Engineer: The target is a FadR/GntR family transcriptional regulator from Bacillaceae: ALLMKKEDVKQLLEVRKLLEIGVASLAAEKRTEADLERIQDALKEMGSIEADGELGEKADFAFHLALADASQNELLKHLMNHVSSLLLDTMRDTRKIWLFSKKTSVQRLYEEHERIYNAVAAGNGAQAEAAMLAHLTNVEDVLSGYFEENVQ

The starting minibinder is: MNDDDDSSSKSSKKLKSFALKMLEEIEKALKEDEKSGDSGGLSPKEKKIFKKLIKALKKILKRN

Computed backbone of the complex, before any changes:
């Protein structure tokens, strides 16, 4: 079933990329050790077979919010919460499409988030940007494949 | 526009409402930074992020 129009998904992903790449880069620069611990906790939840939520969307949400907290920018934290409140219901449905399309797995998604975490932990802003862009591009590719196969 | 019972139209309205809210918050923050000097200081990197977001959000709002 279609969650959103193809064009709306495209525009939402464009906003996600700009916001979350920026968040990842700033998090790499400004995170504290306590921030890293919270990001790692969310990552560990994402790797569990009994992932938080039905499809791991709550752990995914928590990971991205923890990155926003680590950016030390109050507006980016607020914007990330706003994006997530819009996306939480659709994130559950989007992950359903993503995983049922057989284009990815729970382990693959974990590894994508792990790359982001590792870049942030290393304090490498450029690497964090690249890892987040790669992750969101994979999300975009899976969703585009779904529209090509199932819905116009 | 067409009938309001179009589910894709409802999705688009939600996206535009989201975009408007984000845009208002970002523009307010940039104005406050301009007025605040040191105490409100957004870094050049933060301003770049926000300016890119503004462009994308306005694009969403212009799609009618």
């Amino acid at each position: 079933a279609l969650l959103m129009k193809k064009e709306d998904v495209k525009q939402l992903l464009e906003v996600r990329k700009l916001l979350e790449i920026g968040v990842a880069s700033l998090a790499a620069e400004k995170r504290t050790e306590a921030d890293l611990e919270r990001i790692q906790d969310a990552l560990k939840e994402m790797g569990s077979i009994e992932a938080d939520g039905e499809l791991g969307e709550k752990a995914d949400f928590a990971f991205h919010l923890a990155l926003a907290d680590a950016s030390q920018n109050e507006l980016l934290k607020h914007l990330m919460n706003h994006v997530s409140s819009l996306l939480l219901d659709t994130m559950r449905d989007t992950r359903k499409i993503w995983l049922f399309s057989k284009k990815t797995s729970v382990q693959r998604l974990y590894e994508e988030h792990e790359r982001i975490y590792n870049a942030v932990a290393a304090g490498n802003g450029a690497q964090a940007e690249a890892a987040m862009l790669a992750h969101l591009t994979n999300v975009e590719d899976v969703l585009s494949g779904y529209f090509e196969e199932n819905v116009q | 526009m067409n009938d309001d019972d179009d589910s894709s139209s409802k999705s688009s309205k939600k996206l535009k409402s989201f975009a408007l809210k984000m845009l208002e918050e970002i523009e307010k923050a940039l104005k406050e930074d301009e007025k605040s000097g040191d105490s409100g200081g957004l870094s050049p990197k933060e301003k770049k992020i926000f300016k890119k977001l503004i462009k994308a959000l306005k694009k969403i709002l212009k799609r009618n």

Where does it sit?

Analyst: Its two helices lie against a mostly helical site spanning roughly target residues 3–30 and 73–90. Every structure and binding outcome here is a prediction, with no experimental measurement behind it.

Engineer: I'll name binder residues to swap and the target residues they touch. Take aspartate in place of Glu46, which contacts Leu26, Lys30 and Asn73, and histidine in place of Lys59, which pairs with Glu14. What's the effect on binding?

Analyst: Strongly negative, as predicted. Asp46 keeps only the hydrogen bond to target Asn73, and His59 grazes Gln11. Shorter side chains lose both salt bridges, the likely cause.

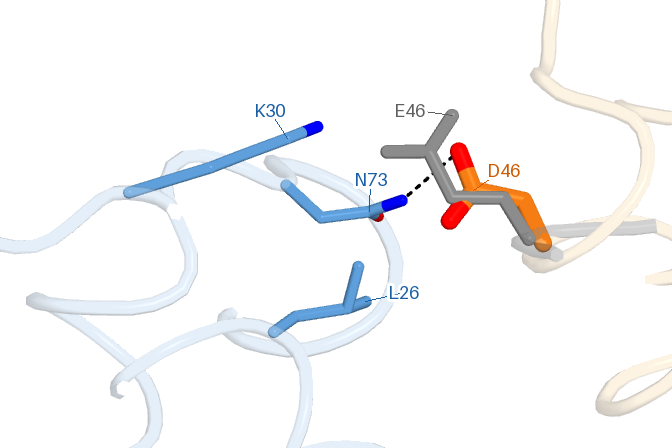
Aspartate (orange) in place of Glu46 (gray), with target Leu26, Lys30 and Asn73 (blue). The close-ups each come from a single predicted structure, whose polar contacts are dashed; the text follows the consensus of the predictions, so the two can differ.

Engineer: Now threonine in place of Ser12, which hydrogen-bonds to Asp8, and arginine in place of Lys59, Glu14's partner. Is this variant worse than the starting design?

Analyst: No, it's predicted to bind better and becomes the baseline. Thr12 adds a backbone hydrogen bond to target Asp8, and Arg59 keeps the salt bridge. Either could help.

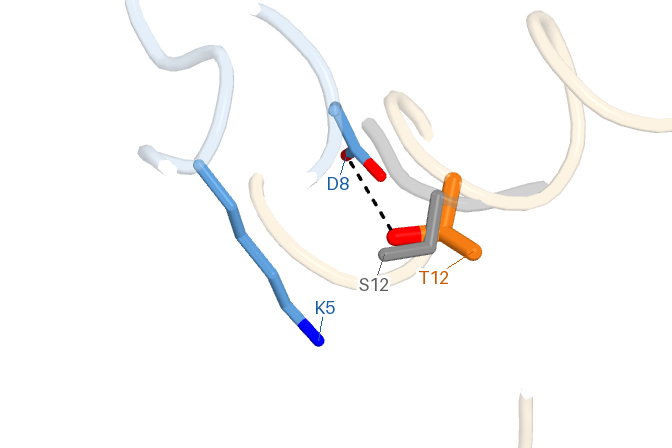
Threonine in place of Ser12, with target Lys5 and Asp8.

Engineer: Is it true that arginine in place of Lys14, against Leu86, and aspartate in place of Lys28, which has no lasting contact, leave binding unaffected?

Analyst: Yes, essentially, in the model, so neither is kept. Arg14 gains a salt bridge to target Asp89, perhaps too exposed to matter. Asp28 stays clear.

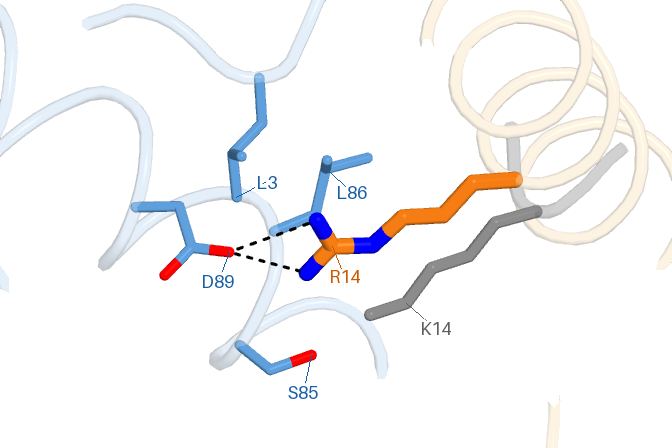
Arginine in place of Lys14, with target Leu86 and Asp89.

Engineer: Consider valine in place of Asp3, off the interface; aspartate in place of Glu25, hydrogen-bonded to His78 and His82; and leucine in place of Phe50, against Leu75 and Leu76. Do they damage binding?

Analyst: They don't; predicted binding is stable and the baseline stands. Val3 stays clear, Asp25 holds both histidines, and Leu50 retains target Leu75. Both shortened side chains apparently reach far enough.

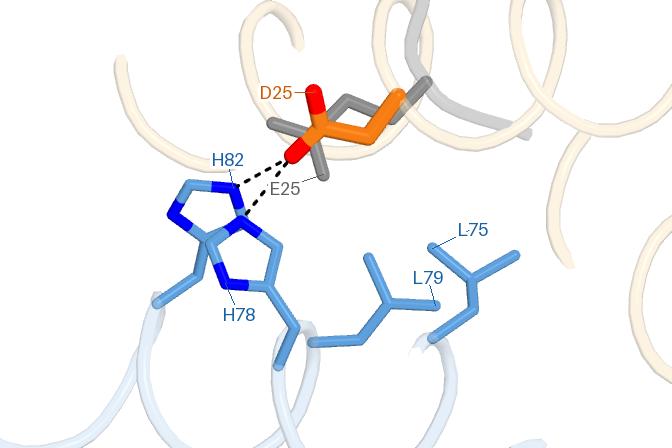
Aspartate in place of Glu25, with target His78 and His82.

Engineer: What's the effect of valine in place of Ser7, which grazes Leu3; phenylalanine in place of Leu53, against Leu18 and Leu19; and lysine in place of Arg63, which contacts Glu7, Asp8 and Gln11?

Analyst: Sharply negative in the prediction. Val7 meets target Leu3, and Phe53 touches Val15, Leu19 and Leu79. Lys63 loses the Asp8 salt bridge and Gln11 hydrogen bond, suggesting that charge alone can't replace arginine's branched tip, though the ring may also fit poorly.

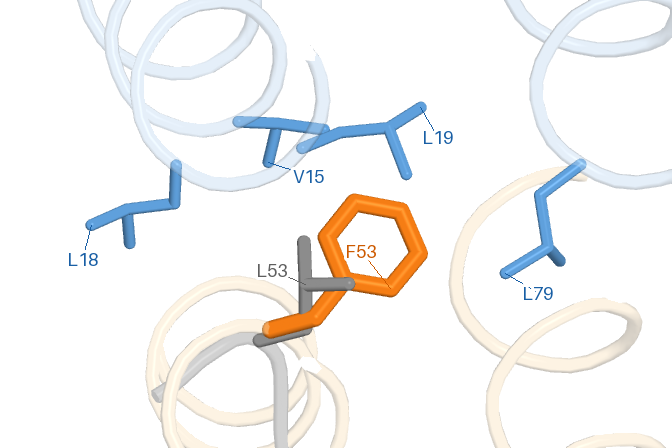
Phenylalanine in place of Leu53, with target Val15, Leu18, Leu19 and Leu79.

Engineer: Try leucine in place of Met22, against Leu79; glutamine in place of Lys45, which pairs with Glu29; and alanine in place of Glu46, which pairs with Lys30. Worse than the baseline?

Analyst: Yes, predicted to be far worse, with no reliable bound structure. Removing two neighbouring charge pairs could explain it, but Leu22 may contribute.

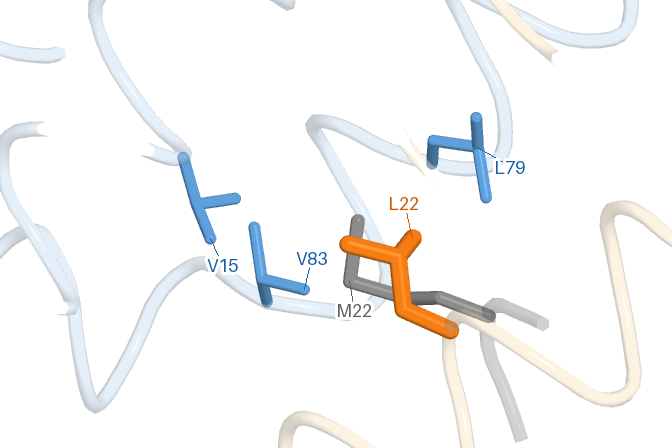
Leucine in place of Met22, with target Val15, Leu79 and Val83.

Engineer: Is binding unaffected by alanine in place of Phe18, which rests on Val83 and Leu86, and aspartate in place of Glu25, the histidines' partner?

Analyst: No, it's expected to drop steeply, and the binder's placement becomes uncertain. Asp25 was tolerated earlier, so losing the ring's hydrophobic surface is the likelier cause.

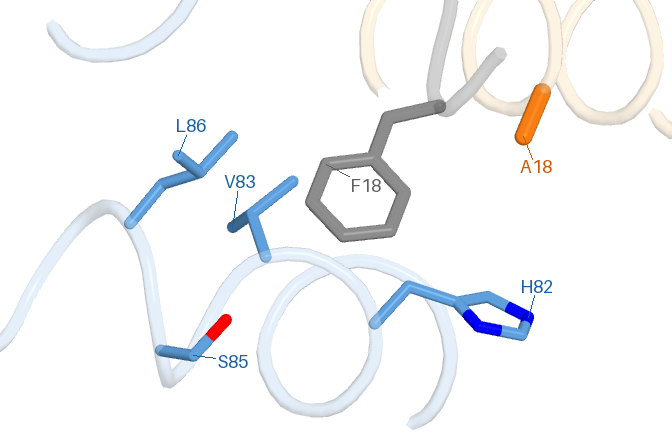
Alanine in place of Phe18, overlaid on the earlier design's pose, with target Val83 and Leu86.

Engineer: Assess whether arginine in place of Met22, against Leu79, and tyrosine in place of Arg63, Asp8's partner, damage binding.

Analyst: They do; modelled binding suffers badly. Arg22 hydrogen-bonds to target His82 but brings charge beside Leu79, while Tyr63 only brushes Gln11. Binder Ser11 and Thr12 also lose hydrogen bonds to Asp8, so that end probably loosens.

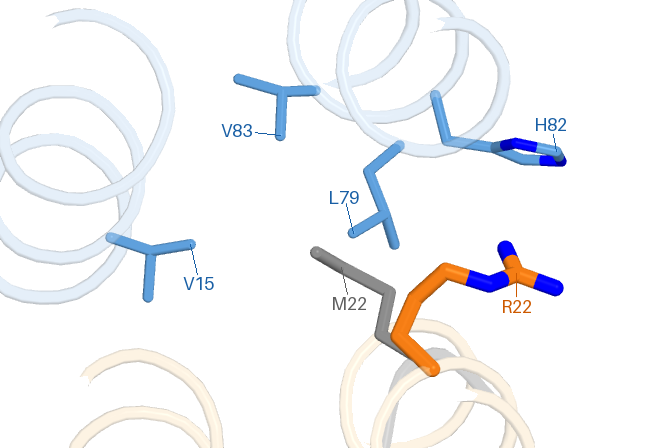
Arginine in place of Met22, with target Leu79 and His82.

Engineer: What about threonine in place of Ser8, glutamate in place of Lys14 and alanine in place of Leu15? The originals touch Lys5, Leu86 and Asp8, respectively.

Analyst: Neutral in the prediction, so none is kept. Thr8 loses contact, Glu14 touches target Leu2, and Ala15 meets Asp8 and Leu12. Bulk at binder position 15 seems dispensable.

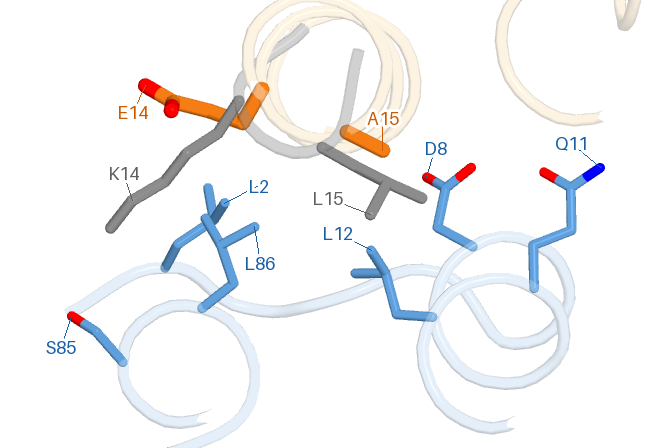
Alanine in place of Leu15 and glutamate in place of Lys14, with target Leu2, Asp8 and Leu12.

Engineer: Next, leucine in place of Phe50, against Leu75 and Leu76; glycine in place of Lys52, against Leu18; and phenylalanine in place of Leu57, which grazes Val15. Is that worse?

Analyst: No, it's computed to be better, and all three enter the baseline. Leu50 keeps target Leu75, Gly52 hardly touches Leu18, Phe57 rests against Val15, and binder Ile49 gains Leu76. Hydrophobic packing may be snugger, but no swap is isolated.

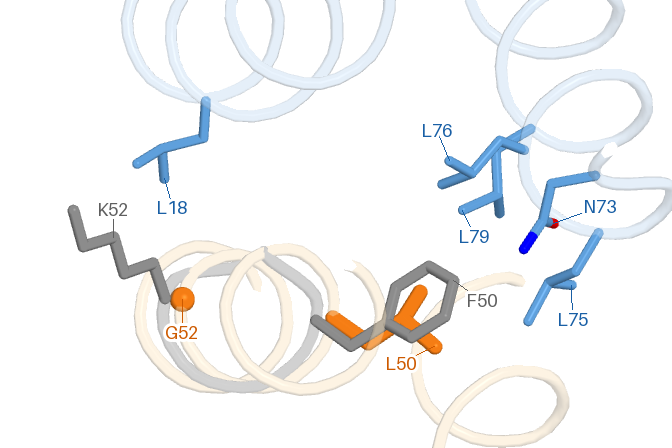
Leucine in place of Phe50 and glycine in place of Lys52, with target Leu18, Leu75 and Leu76.

Engineer: Take arginine in place of Lys14, now skimming Leu86, Asp89 and Thr90; glutamate in place of Lys21, skimming His82; and glutamate in place of Lys35, off the interface. Is binding unaffected?

Analyst: Yes, essentially, as modelled, so the baseline stays. Arg14 again pairs with target Asp89 without evident benefit. The glutamates make little or no contact, probably why reversing those charges is tolerated.

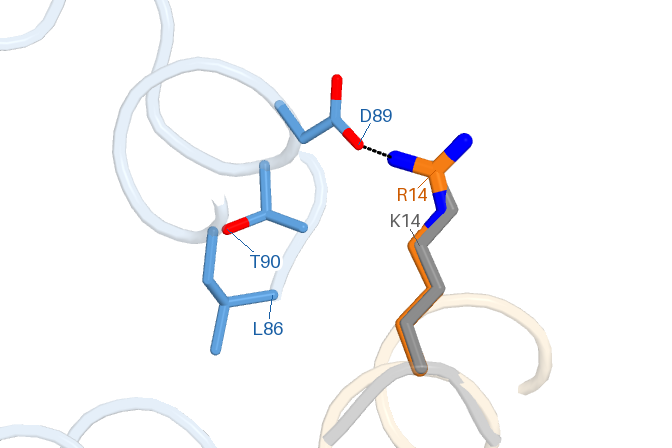
Arginine in place of Lys14, with target Leu86, Asp89 and Thr90.

Engineer: Is binding damaged by glutamate in place of Thr12, serine in place of Ile60 and tyrosine in place of Arg63? Thr12 and Arg63 hold Asp8, and Ile60 lies against Gln11.

Analyst: It is, severely, in the prediction. Glu12 pairs with target Lys5, but Ser60 scarcely reaches Gln11 and Tyr63 disengages. One new salt bridge apparently can't repay losing both Asp8 partners.

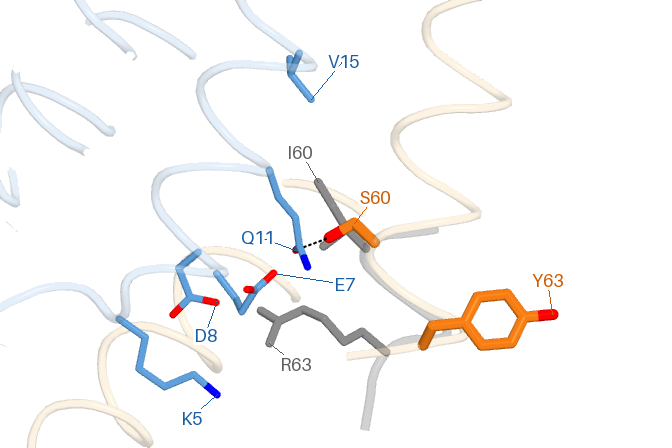
Tyrosine in place of Arg63 and serine in place of Ile60, with target Glu7, Asp8 and Gln11.

Engineer: What's the effect of tyrosine in place of Thr12, bonded to Asp8, and valine in place of Glu46, bonded to Lys30 and Asn73?

Analyst: Negative, by prediction. Tyr12 only brushes target Asp8, and Val46 touches Asn73 without bonding. The lost polar links probably account for it.

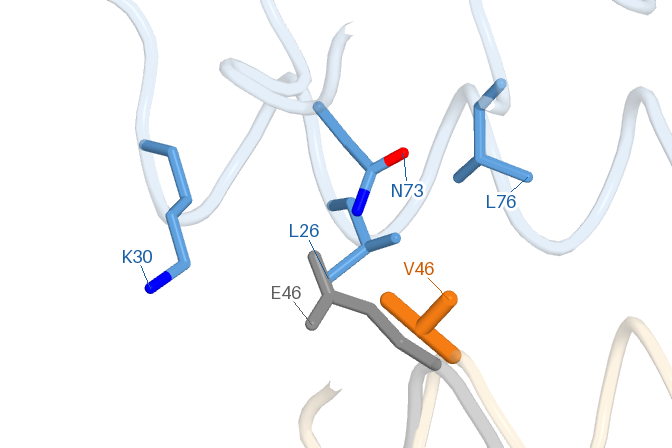
Valine in place of Glu46, with target Leu26, Lys30 and Asn73.

Engineer: Now leucine in place of Ile49, against Gly22, Leu26 and Leu76; glutamine in place of Leu50, against Leu75; and arginine in place of Leu53, against Val15, Leu18 and Leu19. Worse than the baseline?

Analyst: Yes, much worse as computed, and no dependable complex emerges. Burying polar and charged groups among the target's leucines is probably costly.

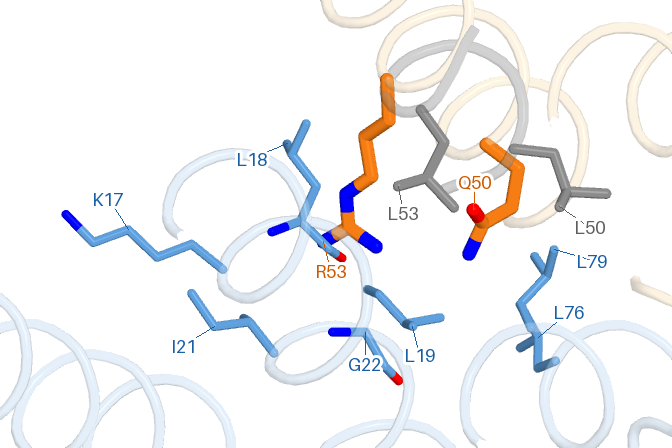
Arginine in place of Leu53 and glutamine in place of Leu50, overlaid on the earlier pose, with target Leu18, Leu19 and Leu76.

Engineer: Consider glutamate in place of Leu15, against Met4 and Asp8; leucine in place of Phe18, against His82, Val83 and Leu86; and arginine in place of Glu25, bonded to His78. Is binding unaffected?

Analyst: No, predicted binding falls sharply. Arg25 still bonds to target His78, but Glu15 sits near the like-charged Asp8, and Leu18 on the binder keeps only Leu86. Repulsion and thinner packing are plausible causes.

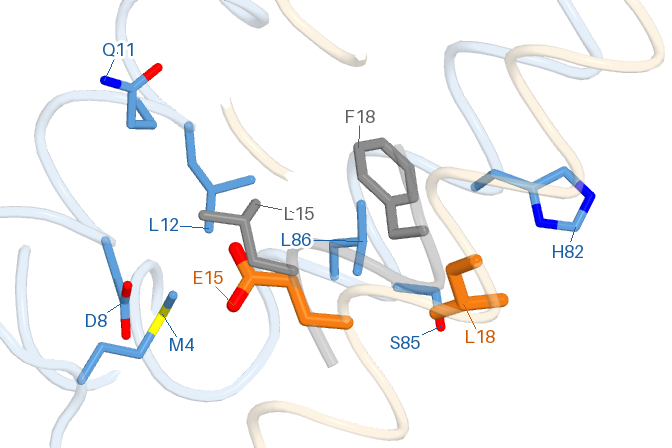
Glutamate in place of Leu15 and leucine in place of Phe18, with target Asp8, His82 and Leu86.

Engineer: Assess leucine in place of Lys14, skimming Leu86; leucine in place of Ile26, against Leu79; and serine in place of Leu53, against Val15, Leu18 and Leu19. Any damage?

Analyst: Yes, modelled binding suffers greatly. The new leucines gain contacts, with target Leu2 and Leu75 respectively, but Ser53 merely grazes Leu19, probably leaving a hydrophobic hollow unfilled.

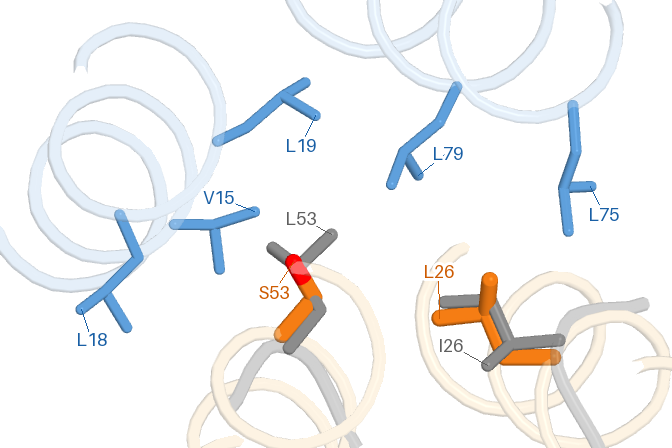
Serine in place of Leu53 and leucine in place of Ile26, with target Leu19, Leu75 and Leu79.

Engineer: What's the effect of histidine in place of Leu15, against Met4 and Asp8; alanine in place of Leu53, against that hydrophobic patch; and tyrosine in place of Ala56, against Glu14?

Analyst: Strongly negative in the model, with no trustworthy placement. Shrinking Leu53 is again suspect, though either new ring could crowd the interface.

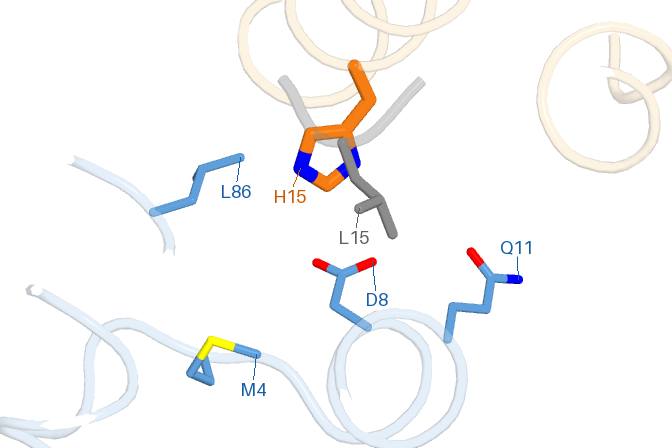
Histidine in place of Leu15, with target Met4 and Asp8.

Engineer: Which design comes out best?

Analyst: The baseline carrying Thr12, Leu50, Gly52, Phe57 and Arg59, predicted to bind better than the start, with a confidently modelled interface: MNDDDDSSSKSTKKLKSFALKMLEEIEKALKEDEKSGDSGGLSPKEKKILKGLIKAFKRILKRN

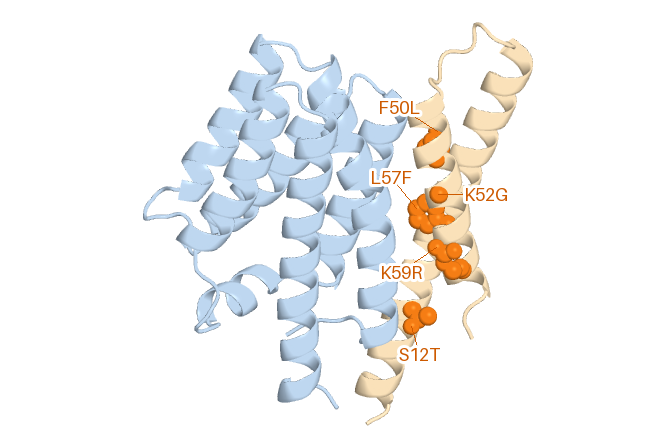
The final complex, target pale blue and binder pale orange, with changed side chains as orange spheres.

Engineer: So what does this target want?

Analyst: The predictions favor a hydrophobic centre with matched charges around it, though swaps came in groups, so individual roles are inferred. Binder Phe18 covers target His82, Val83 and Leu86, while Leu53 fits against Val15, Leu18 and Leu19. Hydrophobic side chains at binder positions 22, 26, 49, 50 and 57 complete that centre.

Around it, they favor Arg63 and a small hydroxyl residue at 12 for target Asp8, a long positive side chain at 59 for Glu14, and Lys45 and Glu46 for Glu29 and Lys30. Binder position 14 is permissive. Avoid shrinking Phe18 or Leu53, putting charges in the centre, placing an acid at binder position 15, or replacing Glu46 or Arg63, even conservatively.